The target is nitrogen regulatory protein P-II from an alphaproteobacterium, and the binder is a minibinder of 92 residues.

Target sequence: MTETVERRRIEVLVDAPLVKSVVRASEEAGIRGYTLLPTLGGAGAGGRWSDDQVSGAQSKVIFLTVTTEAKCDVLTDRLAPILESHGLVLFISPVDVVRAEKF
Starting binder, the first parent sequence: SDFYVTLSLNKETDKLGFSVIDGKKKSGIIDVSGLSDFAKEIVEDMVETYPDLTPDKVKKLSPAQKKDYRDYFKFYIKFLKKEGLPVEYINQ

The predicted pose of the binder on its target:
């Protein structure tokens, strides 16, 4: 039987030029690992975007990490003031992970 | 003509110095002391990005890469404008 431990999965949809700031906030929260997922495009209340442009400045990236509840709370608190004003979308979900020492 | 940017941030005085060449040279100093901690971090990332856009590095960029660097700079200037900084004159 595979043992699992509960953690928090965090996804932040963010404009490409702001990705470094999300990464820095995560590092300051003590989060050691993350994945950057490019997006093909999408649509929301603020309009459409696509990754087929010559410039990547208009594209969006998903910052993905799995971490502890405590570190998730720190990151969320750091990002909360800018979510609405700068169009970040933040998803938090509980997940069960195998090999919890990596999260 | 080519796009050249040199940025520096004095964190003790919260002054952002800039020199931008995009056909014409524009330079000055912007006070960033009123920015939130997050916005100041974005300024730091902007500065780190554009020390690398030197004349030597610009010569190595493709036209598409040069456009990308210019569009990223425009994004950062628009971001700072939303934060209430007087940056319209930098944006050409």
């Amino acid at each position: 039987m595979t043992e699992t431990v509960e953690r928090r999965r965090i996804e932040v949809l963010v404009d490409a030029p702001l990705v470094k700031s999300v990464v820095r906030a995560s590092e300051e929260a003590g989060i050691r690992g993350y994945t950057l997922l490019p997006t093909l495009g999408g649509a929301g209340a603020g309009g459409r975007w696509s990754d087929d442009q010559v410039s990547g400045a208009q594209s969006k990236v998903i910052f993905l990490t799995v971490t502890t509840e405590a570190k998730c709370d720190v990151l969320t608190d750091r990002l909360a003031p800018i979510l609405e004003s700068h169009g970040l979308v933040l998803f938090i979900s509980p997940v069960d992970v195998v090999r919890a020492e990596k999260f | 003509s080519d796009f050249y940017v040199t940025l520096s941030l004095n964190k003790e005085t919260d002054k952002l110095g800039f020199s931008v060449i995009d056909g014409k040279k524009k330079s000055g100093i912007i006070d960033v002391s009123g920015l939130s901690d997050f916005a100041k971090e974005i300024v730091e990332d902007m500065v780190e990005t554009y020390p690398d856009l030197t004349p030597d590095k610009v010569k190595k960029l493709s036209p598409a890469q040069k456009k990308d660097y210019r569009d990223y700079f425009k994004f950062y200037i628009k971001f700072l404008k939303k934060e209430g900084l007087p940056v319209e004159y930098i944006n050409q």

The structures and outcomes described here are all computed predictions of interface quality; no experiment stands behind them.

### Candidate 1: positions 48, 49, 75 and 79

The substitutions are glutamate 48 to aspartate, threonine 49 to alanine, phenylalanine 75 to aspartate and phenylalanine 79 to tyrosine. On helix 1, Glu48 and Thr49 make no steady contact. On helix 3, Phe75 lies against the target's Asp15, Pro17 and Leu18, and Phe79 against its Leu18 and His86.

Introducing these four changes is predicted to lower binding to the target greatly, so the starting design remains the parent sequence. The model finds no dependable placement for the variant. A likely contributor is aspartate 75, which puts a charge where an aromatic ring met nonpolar residues, close to the target's own Asp15.

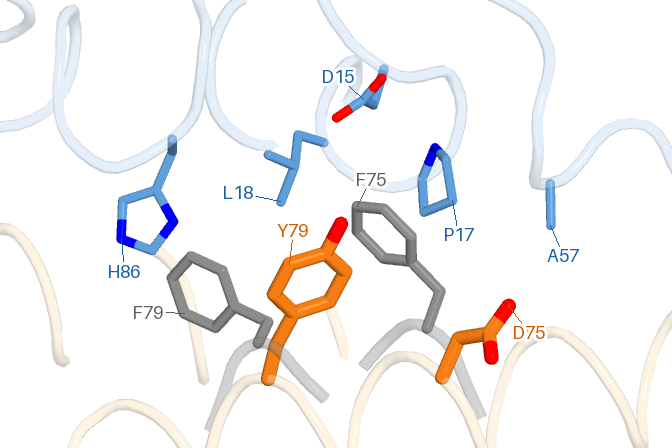
Phenylalanine 75 to aspartate and phenylalanine 79 to tyrosine, with old side chains gray, new ones orange and the target's Asp15, Pro17, Leu18, Ala57 and His86 blue, the variant laid onto the earlier design's pose. Only one of the repeated predictions is pictured each time, with dashes for its possible hydrogen bonds; a bond that most other predictions lack is treated as absent in the text.

### Candidate 2: positions 41, 76 and 79

Here glutamate 41 becomes asparagine, tyrosine 76 glutamate and phenylalanine 79 leucine. Glu41, on helix 1, rests on the target's Arg24 but has a like charge nearby in Glu28. On helix 3, Tyr76 covers Pro17 and Phe79 touches Leu18 and His86.

Bearing these substitutions, the binder is predicted to bind the target far less strongly, and the parent sequence stands. No reliable pose emerges. Losing two aromatic side chains from helix 3 may be the main cost, though the three changes cannot be separated.

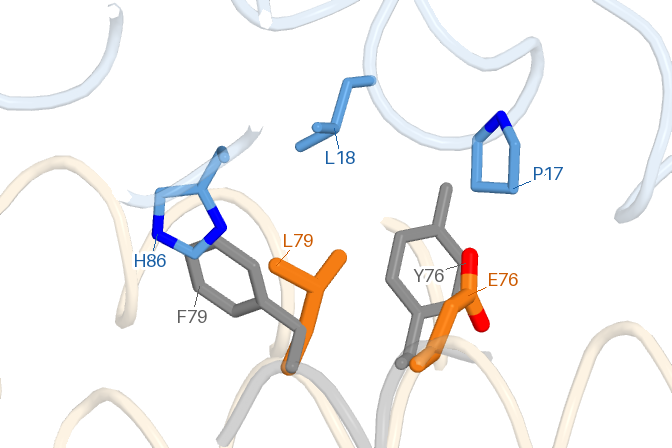
Phenylalanine 79 to leucine and tyrosine 76 to glutamate, with the target's Pro17, Leu18 and His86.

### Candidate 3: positions 44, 45 and 75

The substitutions are glutamate 44 to threonine, aspartate 45 to glutamate and phenylalanine 75 to tryptophan. Glu44 has no steady contact. Asp45, also on helix 1, packs against the target's Lys20 and forms a salt bridge with Arg24. Phe75 sits on Asp15, Pro17 and Leu18.

Swapped into the parent sequence, the trio is predicted not to alter binding to the target, and it is not carried forward. Glu45 keeps the salt bridge but not the Lys20 contact. Trp75 keeps all three of its neighbors and adds a hydrogen bond to Asp15, while Tyr76 and Phe79 lose their contacts with Pro17 and Leu18. These gains and losses may roughly cancel.

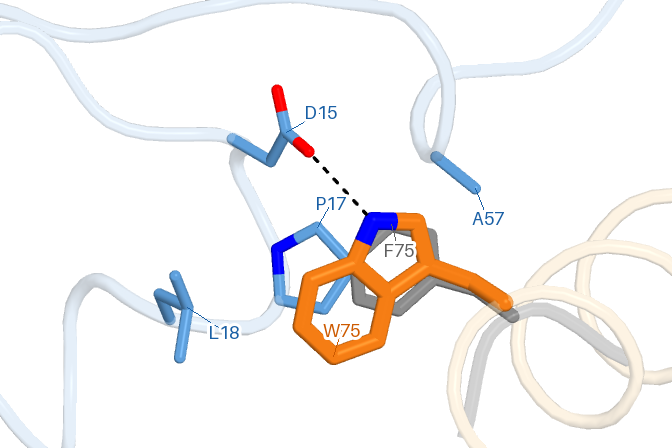
Phenylalanine 75 to tryptophan, with the target's Asp15, Pro17, Leu18 and Ala57.

### Candidate 4: positions 37, 41 and 83

Aspartate 37 becomes glutamate, glutamate 41 leucine and glutamate 83 glutamine. Asp37, on helix 1, touches nothing steadily. Glu41 rests on the target's Arg24, near the like-charged Glu28. Glu83, on helix 3, packs against and hydrogen-bonds to His86.

Against the parent sequence, this combination is predicted to leave the binder a better binder, and it becomes the new parent sequence. Leu41 now rests on Ser21, Arg24 and Ala25, Glu37 grazes Arg78, and Gln83 keeps both contacts with His86. Phe38 gains Val22 and Ala25. Replacing a negative charge near Glu28 with a nonpolar side chain plausibly helps, but the credit belongs to the set.

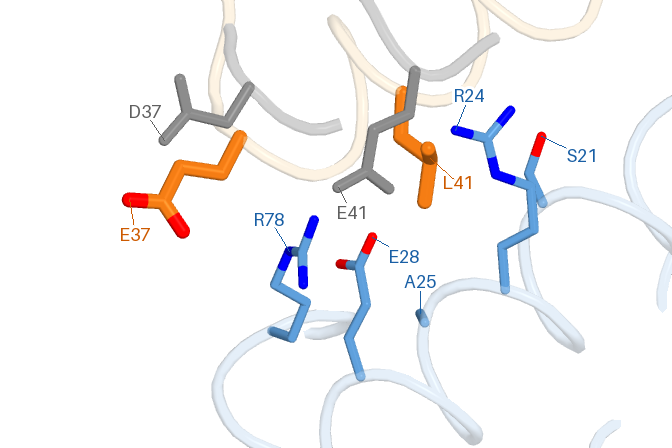
Glutamate 41 to leucine and aspartate 37 to glutamate, with the target's Ser21, Arg24, Ala25, Glu28 and Arg78.

### Candidate 5: positions 38, 41 and 45

Three helix 1 substitutions come together: phenylalanine 38 to glutamate, leucine 41 to glutamate and aspartate 45 to glutamine. Phe38 touches the target's Ser21, Val22, Ala25, Arg78, Leu79 and Ile82. Leu41 covers Ser21, Arg24 and Ala25. Asp45 packs on Lys20, Ser21 and Arg24, hydrogen-bonds to Ser21 and pairs with Arg24.

Introducing them is predicted to lower binding to the target greatly; the parent sequence is kept. The binder has no trustworthy placement. The set removes two nonpolar contacts and one charge pair, a combined loss that would be hard to absorb.

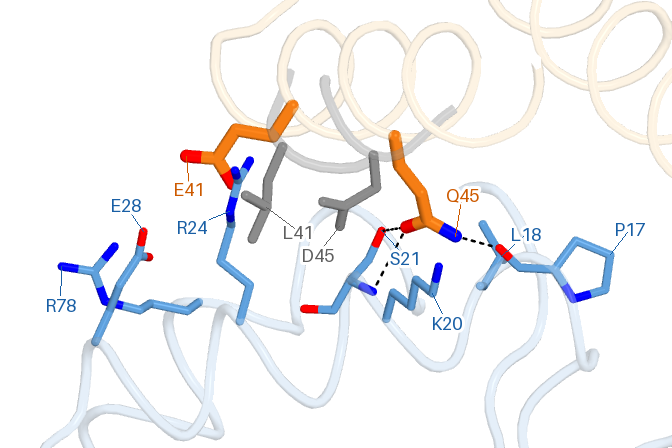
Aspartate 45 to glutamine and leucine 41 to glutamate, with the target's Pro17, Leu18, Lys20, Ser21, Arg24, Glu28 and Arg78.

### Candidate 6: positions 39, 42, 44 and 48

All four substitutions lie on helix 1: alanine 39 to isoleucine, isoleucine 42 to leucine, glutamate 44 to lysine and glutamate 48 to aspartate. Ala39 grazes the target's Ile82, Ile42 packs on Leu18, Glu44 pairs with Arg24, and Glu48 pairs with both Lys20 and Arg24.

Bearing these substitutions, the binder is predicted to bind the target less strongly, so the parent sequence does not change. Ile39 and Leu42 keep their predecessors' contacts, but Lys44 only grazes Arg24 and Asp48 loses Lys20. Placing lysine beside a target arginine probably contributes, since like charges repel.

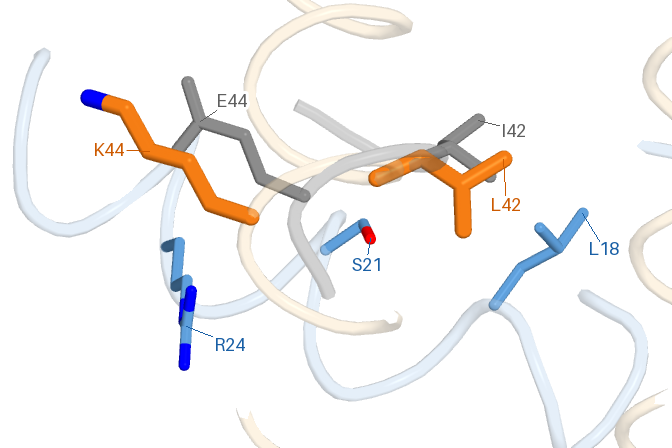
Isoleucine 42 to leucine and glutamate 44 to lysine, with the target's Leu18, Ser21 and Arg24.

### Candidate 7: positions 45, 72 and 75

The substitutions are aspartate 45 to asparagine, tyrosine 72 to arginine and phenylalanine 75 to leucine. Asp45 holds Lys20, Ser21 and Arg24 of the target. On helix 3, Tyr72 packs on Pro17, Gly56 and Ala57, and Phe75 on Asp15, Pro17 and Leu18.

Swapped into the parent sequence, the set is predicted to impair binding to the target severely, and it is dropped. No pose can be relied on. Asparagine lacks the charge that pairs with Arg24, and two aromatic rings are gone as well; which loss weighs most is unclear.

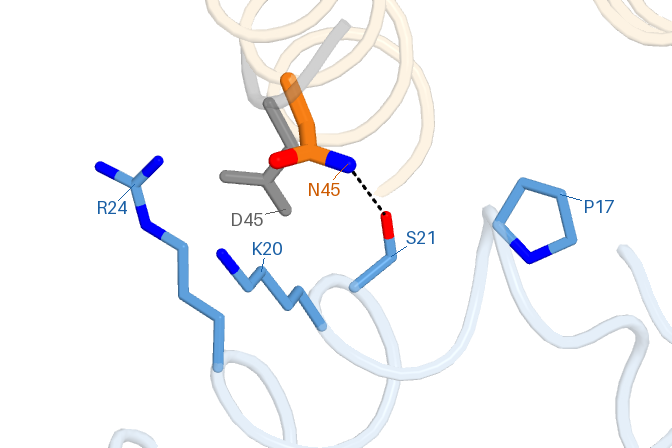
Aspartate 45 to asparagine, with the target's Pro17, Lys20, Ser21 and Arg24.

### Candidate 8: position 39

A single substitution, alanine 39 to glycine, falls on helix 1, where Ala39 only grazes the target's Ile82.

Against the parent sequence, it is predicted to leave the binder essentially unchanged, and the parent sequence is retained. Gly39 grazes Ile82 just as alanine did. Elsewhere, Lys67 gains Ser55 and Leu41 loses Ser21. The likely reason is that one very small side chain replaces another where contact is already slight.

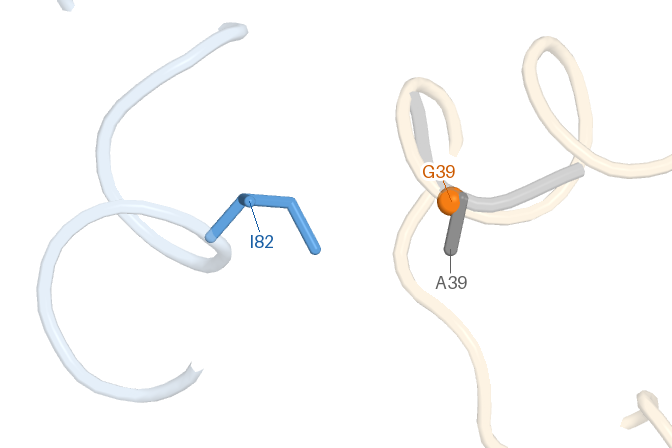
Alanine 39 to glycine, with the target's Ile82.

### Candidate 9: positions 32, 44 and 83

Valine 32 becomes alanine, glutamate 44 aspartate and glutamine 83 glutamate. Val32, in a loop, has no steady contact. Glu44 pairs with the target's Arg24, while Gln83 packs on and hydrogen-bonds to His86.

Introducing these changes is predicted to lower binding to the target, and the parent sequence holds. Asp44 merely grazes Arg24, perhaps because its side chain is shorter. Glu83 keeps the hydrogen bond but not the packing, and Phe38 loses Ala25 and Arg78.

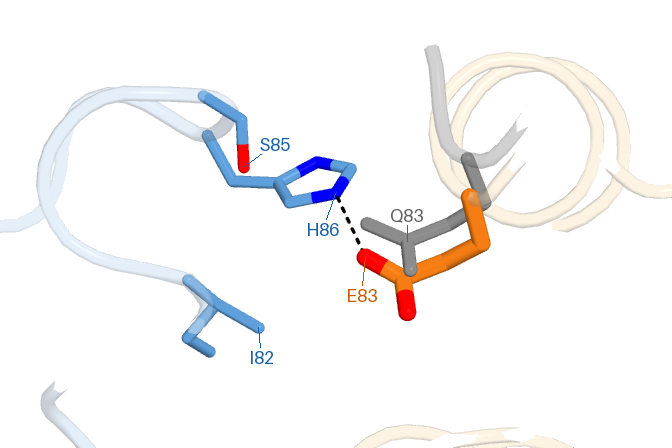
Glutamine 83 to glutamate, with the target's Ile82, Ser85 and His86.

### Candidate 10: positions 42, 45, 71 and 75

The substitutions are isoleucine 42 to tyrosine, aspartate 45 to tyrosine, aspartate 71 to leucine and phenylalanine 75 to histidine. Ile42 packs on the target's Leu18; Asp45 engages Lys20, Ser21 and Arg24; Asp71, on helix 3, packs on and hydrogen-bonds to Ser55; Phe75 covers Asp15, Pro17 and Leu18.

Bearing all four, the binder is predicted to bind the target far less strongly, and the parent sequence is unaltered. Its placement is too uncertain to read contacts from. Two aspartates that make polar contacts are lost at once, a plausible part of the cost.

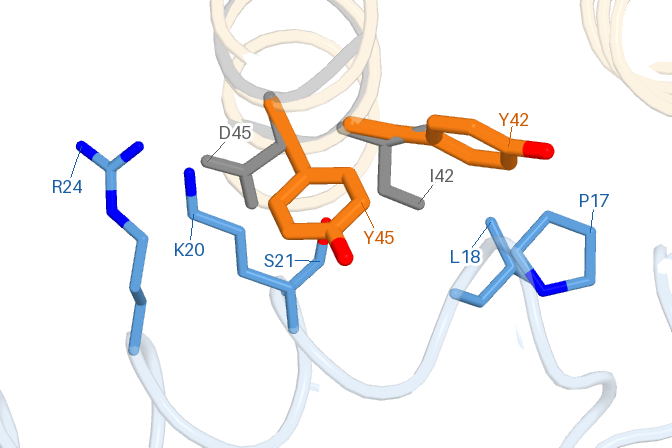
Aspartate 45 to tyrosine and isoleucine 42 to tyrosine, with the target's Pro17, Leu18, Lys20, Ser21 and Arg24, the variant laid onto the earlier design's pose.

### Candidate 11: positions 38, 45 and 72

Phenylalanine 38 becomes glutamate, aspartate 45 glutamine and tyrosine 72 methionine. Phe38 spans the target's Ser21, Val22, Ala25, Arg78, Leu79 and Ile82, Asp45 pairs with Arg24, and Tyr72 packs on Pro17, Gly56 and Ala57.

Swapped into the parent sequence, these changes are predicted to impair binding to the target severely, and none is adopted. Again no firm pose results. Glutamate's charge suits the nonpolar part of Phe38's surroundings poorly, which may matter here, but the other two losses are confounded with it.

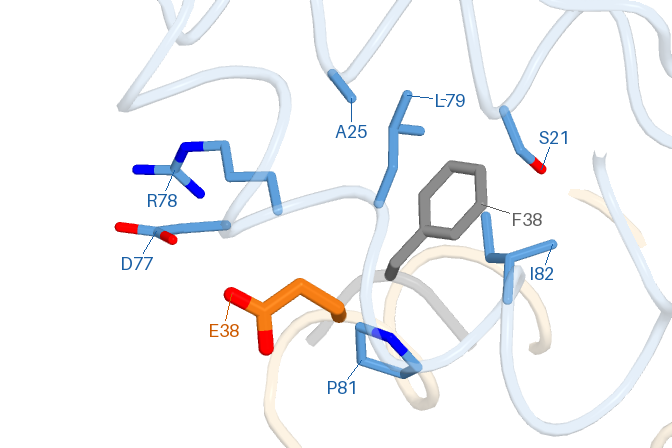
Phenylalanine 38 to glutamate, with the target's Ser21, Ala25, Asp77, Arg78, Leu79, Pro81 and Ile82.

### Candidate 12: positions 45, 72 and 82

The substitutions are aspartate 45 to serine, tyrosine 72 to tryptophan and lysine 82 to phenylalanine. Asp45 binds Ser21 and Arg24 of the target, Tyr72 packs on Pro17, Gly56 and Ala57, and Lys82, on helix 3, packs on His86.

Against the parent sequence, the set is predicted to leave the binder a much poorer binder, and it goes no further. The model offers no secure placement. Serine cannot supply aspartate's charge to Arg24, one possible cause among three.

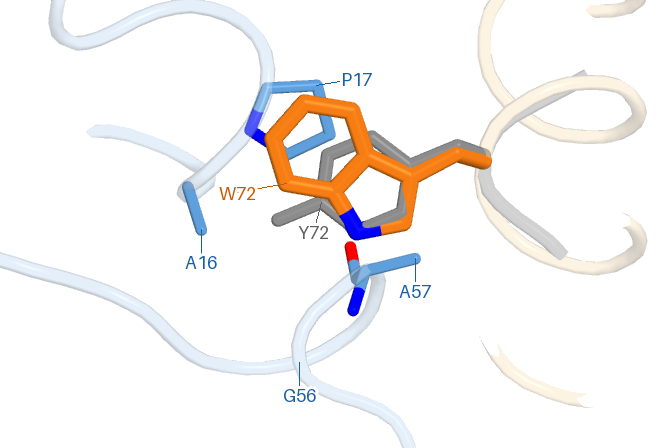
Tyrosine 72 to tryptophan, with the target's Ala16, Pro17, Gly56 and Ala57.

### Candidate 13: position 76

Tyrosine 76 to lysine stands alone. On helix 3, Tyr76 packs on the target's Pro17 and its side chain hydrogen-bonds to that residue's backbone.

Introducing lysine is predicted to lower binding to the target, and the parent sequence stays in place. Lys76 still packs on Pro17 but loses the hydrogen bond, and Phe38 gives up Ala25 and Arg78. A flexible charged chain is probably a weaker partner for proline than an aromatic ring.

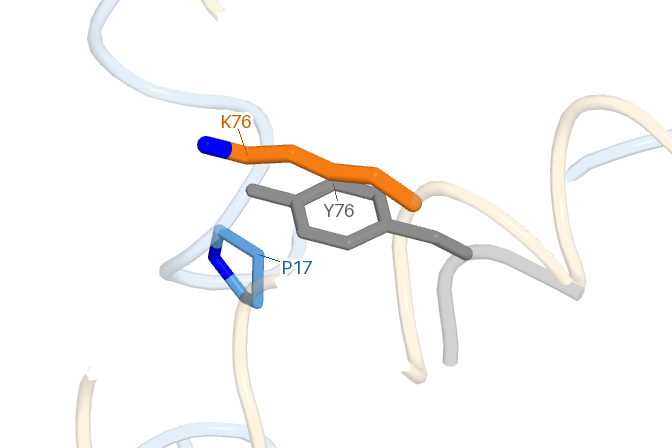
Tyrosine 76 to lysine, with the target's Pro17.

### Candidate 14: position 75

Phenylalanine 75 to leucine is now tried by itself. Phe75 lies on helix 3 against the target's Asp15, Pro17 and Leu18.

Bearing this one substitution, the binder is predicted to bind the target far less strongly, so phenylalanine remains in the parent sequence. No dependable pose is found. Leucine is nonpolar too, so the inference is that the size and flatness of an aromatic ring matter here.

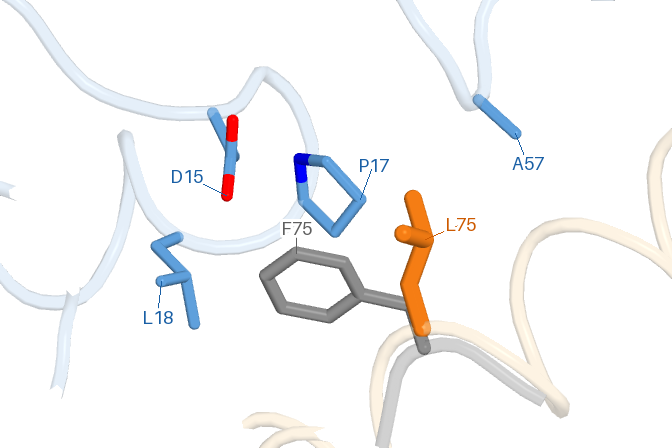
Phenylalanine 75 to leucine, with the target's Asp15, Pro17, Leu18 and Ala57.

### Candidate 15: positions 36, 41 and 82

Serine 36 becomes leucine, leucine 41 serine and lysine 82 glutamine. Ser36, in a loop, packs on the target's Pro81; Leu41 covers Ser21, Arg24 and Ala25; Lys82 packs on His86.

Swapped into the parent sequence, the trio is predicted to impair binding to the target severely, and it is set aside. Leu36 only grazes Pro81. Ser41 hydrogen-bonds to Arg24 through both backbone and side chain, and Gln82 hydrogen-bonds to His86. These polar gains may not repay the nonpolar cover lost with Leu41.

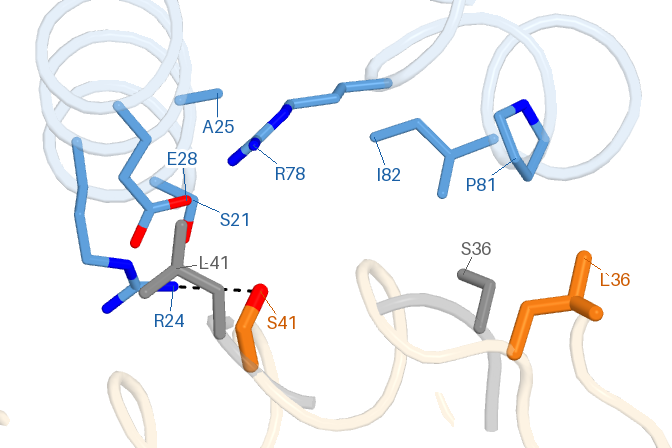
Leucine 41 to serine and serine 36 to leucine, with the target's Ser21, Arg24, Ala25, Glu28, Arg78, Pro81 and Ile82.

### Candidate 16: position 42

The sole substitution is isoleucine 42 to valine on helix 1, where Ile42 packs on the target's Leu18.

Against the parent sequence, it is predicted to leave the binder a better binder, and valine 42 enters the new parent sequence. Val42 keeps the Leu18 contact. Leu41 exchanges Ser21 for Glu28, Phe79 gains Leu18, and Asp45 no longer packs on Ser21. These mixed shifts do not clearly explain the gain.

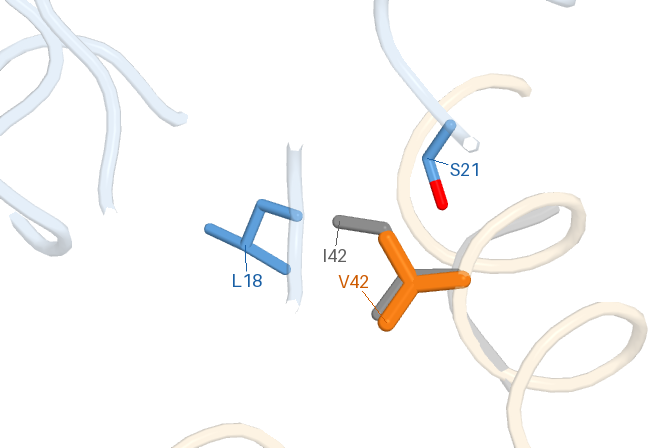
Isoleucine 42 to valine, with the target's Leu18 and Ser21.

### Candidate 17: position 82

Lysine 82 to tyrosine is the only substitution. Lys82, on helix 3, packs on the target's His86.

Introducing tyrosine is predicted to leave binding to the target intact, and the parent sequence keeps its lysine. Tyr82 grazes Ser85 and His86, while Asp68 loses its hydrogen bond to Ser55. The position seems to sit at the margin of the interface, where side-chain identity counts for little.

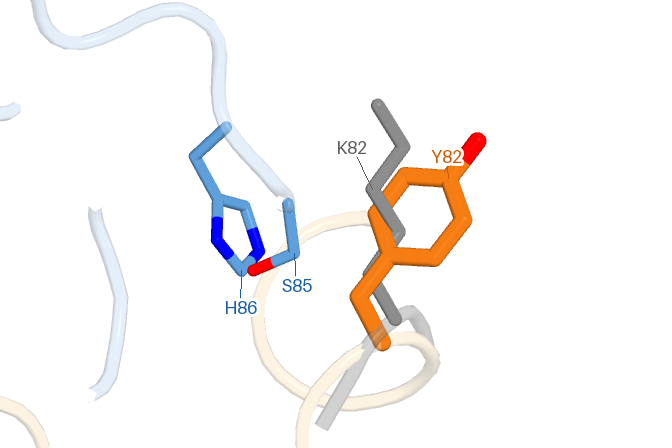
Lysine 82 to tyrosine, with the target's Ser85 and His86.

### Candidate 18: position 38

Phenylalanine 38 to glutamate is isolated here. On helix 1, Phe38 packs on the target's Ser21, Val22, Ala25, Arg78, Leu79 and Ile82.

Bearing this substitution, the binder is predicted to bind the target far less strongly, and phenylalanine is kept in the parent sequence. Glu38 touches Arg78, Pro81 and Ile82 only, and Glu37 loses its salt bridge with Arg78. A charged chain is likely a poor substitute for an aromatic ring among Val22, Ala25 and Leu79.

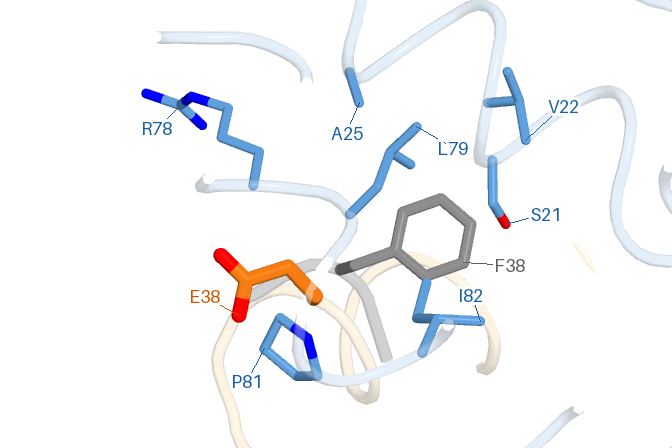
Phenylalanine 38 to glutamate, with the target's Ser21, Val22, Ala25, Arg78, Leu79, Pro81 and Ile82.

### Candidate 19: positions 50, 65, 68 and 81

The substitutions are tyrosine 50 to leucine, glutamine 65 to glutamate, aspartate 68 to lysine and lysine 81 to glutamate. Only Asp68, on helix 3, has steady contacts: hydrogen bonds to the target's Ser55 and to the backbone of Gly56.

Swapped into the parent sequence, the four are predicted to boost binding to the target, and all are carried forward. Lys68 packs on Ser55 without those hydrogen bonds, Tyr72 loses Gly56, and Gln83 loses His86. The contacts do not account for the improvement, and no single change can claim it.

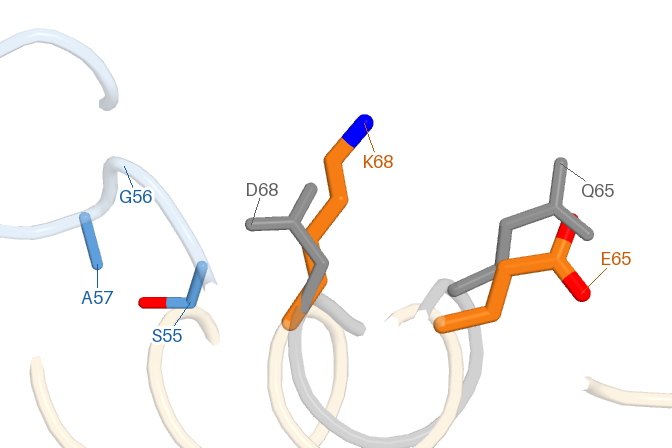
Aspartate 68 to lysine and glutamine 65 to glutamate, with the target's Ser55, Gly56 and Ala57.

### The final design

This last parent sequence is the best of the series, predicted to bind far more strongly than the starting design.

Final binder sequence: SDFYVTLSLNKETDKLGFSVIDGKKKSGIIDVSGLSEFAKLVVEDMVETLPDLTPDKVKKLSPAEKKKYRDYFKFYIKFLEKQGLPVEYINQ

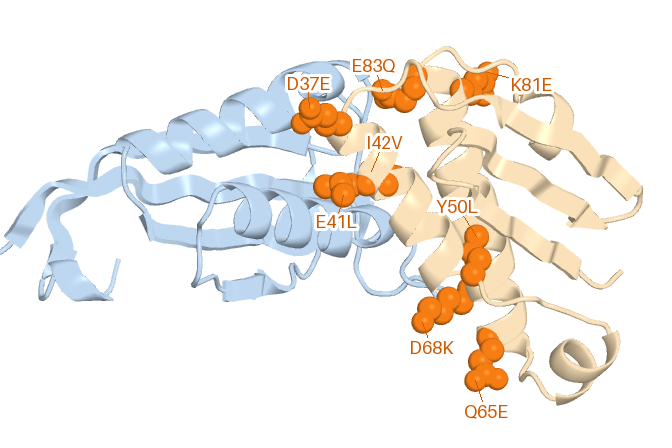
The whole final complex, with the target pale blue, the binder pale orange and the side chains that differ from the start shown as orange spheres.

### What this target wants from a binder

The predictions favor two helices that set nonpolar and aromatic side chains against the target, with acidic residues placed to meet its basic ones.

The firmest lessons come from single substitutions. Position 38 calls for phenylalanine rather than glutamate, against Val22, Ala25, Leu79 and Ile82. Position 75 needs a large aromatic side chain over Pro17 and Leu18: leucine fails in prediction, while tryptophan is tolerated in company. Position 76 favors tyrosine over lysine at Pro17. Position 42 favors valine over isoleucine beside Leu18.

Other lessons are less certain because changes came together. Leucine at 41 appears in an improved set, whereas glutamate and serine there appear in much weaker ones. At 45, an acidic residue seems suited to Arg24: glutamate is tolerated, but every set with an uncharged replacement falls badly. At 44, glutamate looks preferable to lysine or aspartate once it pairs with Arg24. Tyrosine 72 and phenylalanine 79 are best left alone, as every set that changes them does much worse, though neither was tested singly.

Positions 39 and 82 tolerate glycine and tyrosine respectively, so they offer room for change but little expected gain. What to avoid, above all, is a charge in place of the aromatic ring at 38, the loss of the ring at 75, and, more tentatively, a basic residue facing Arg24.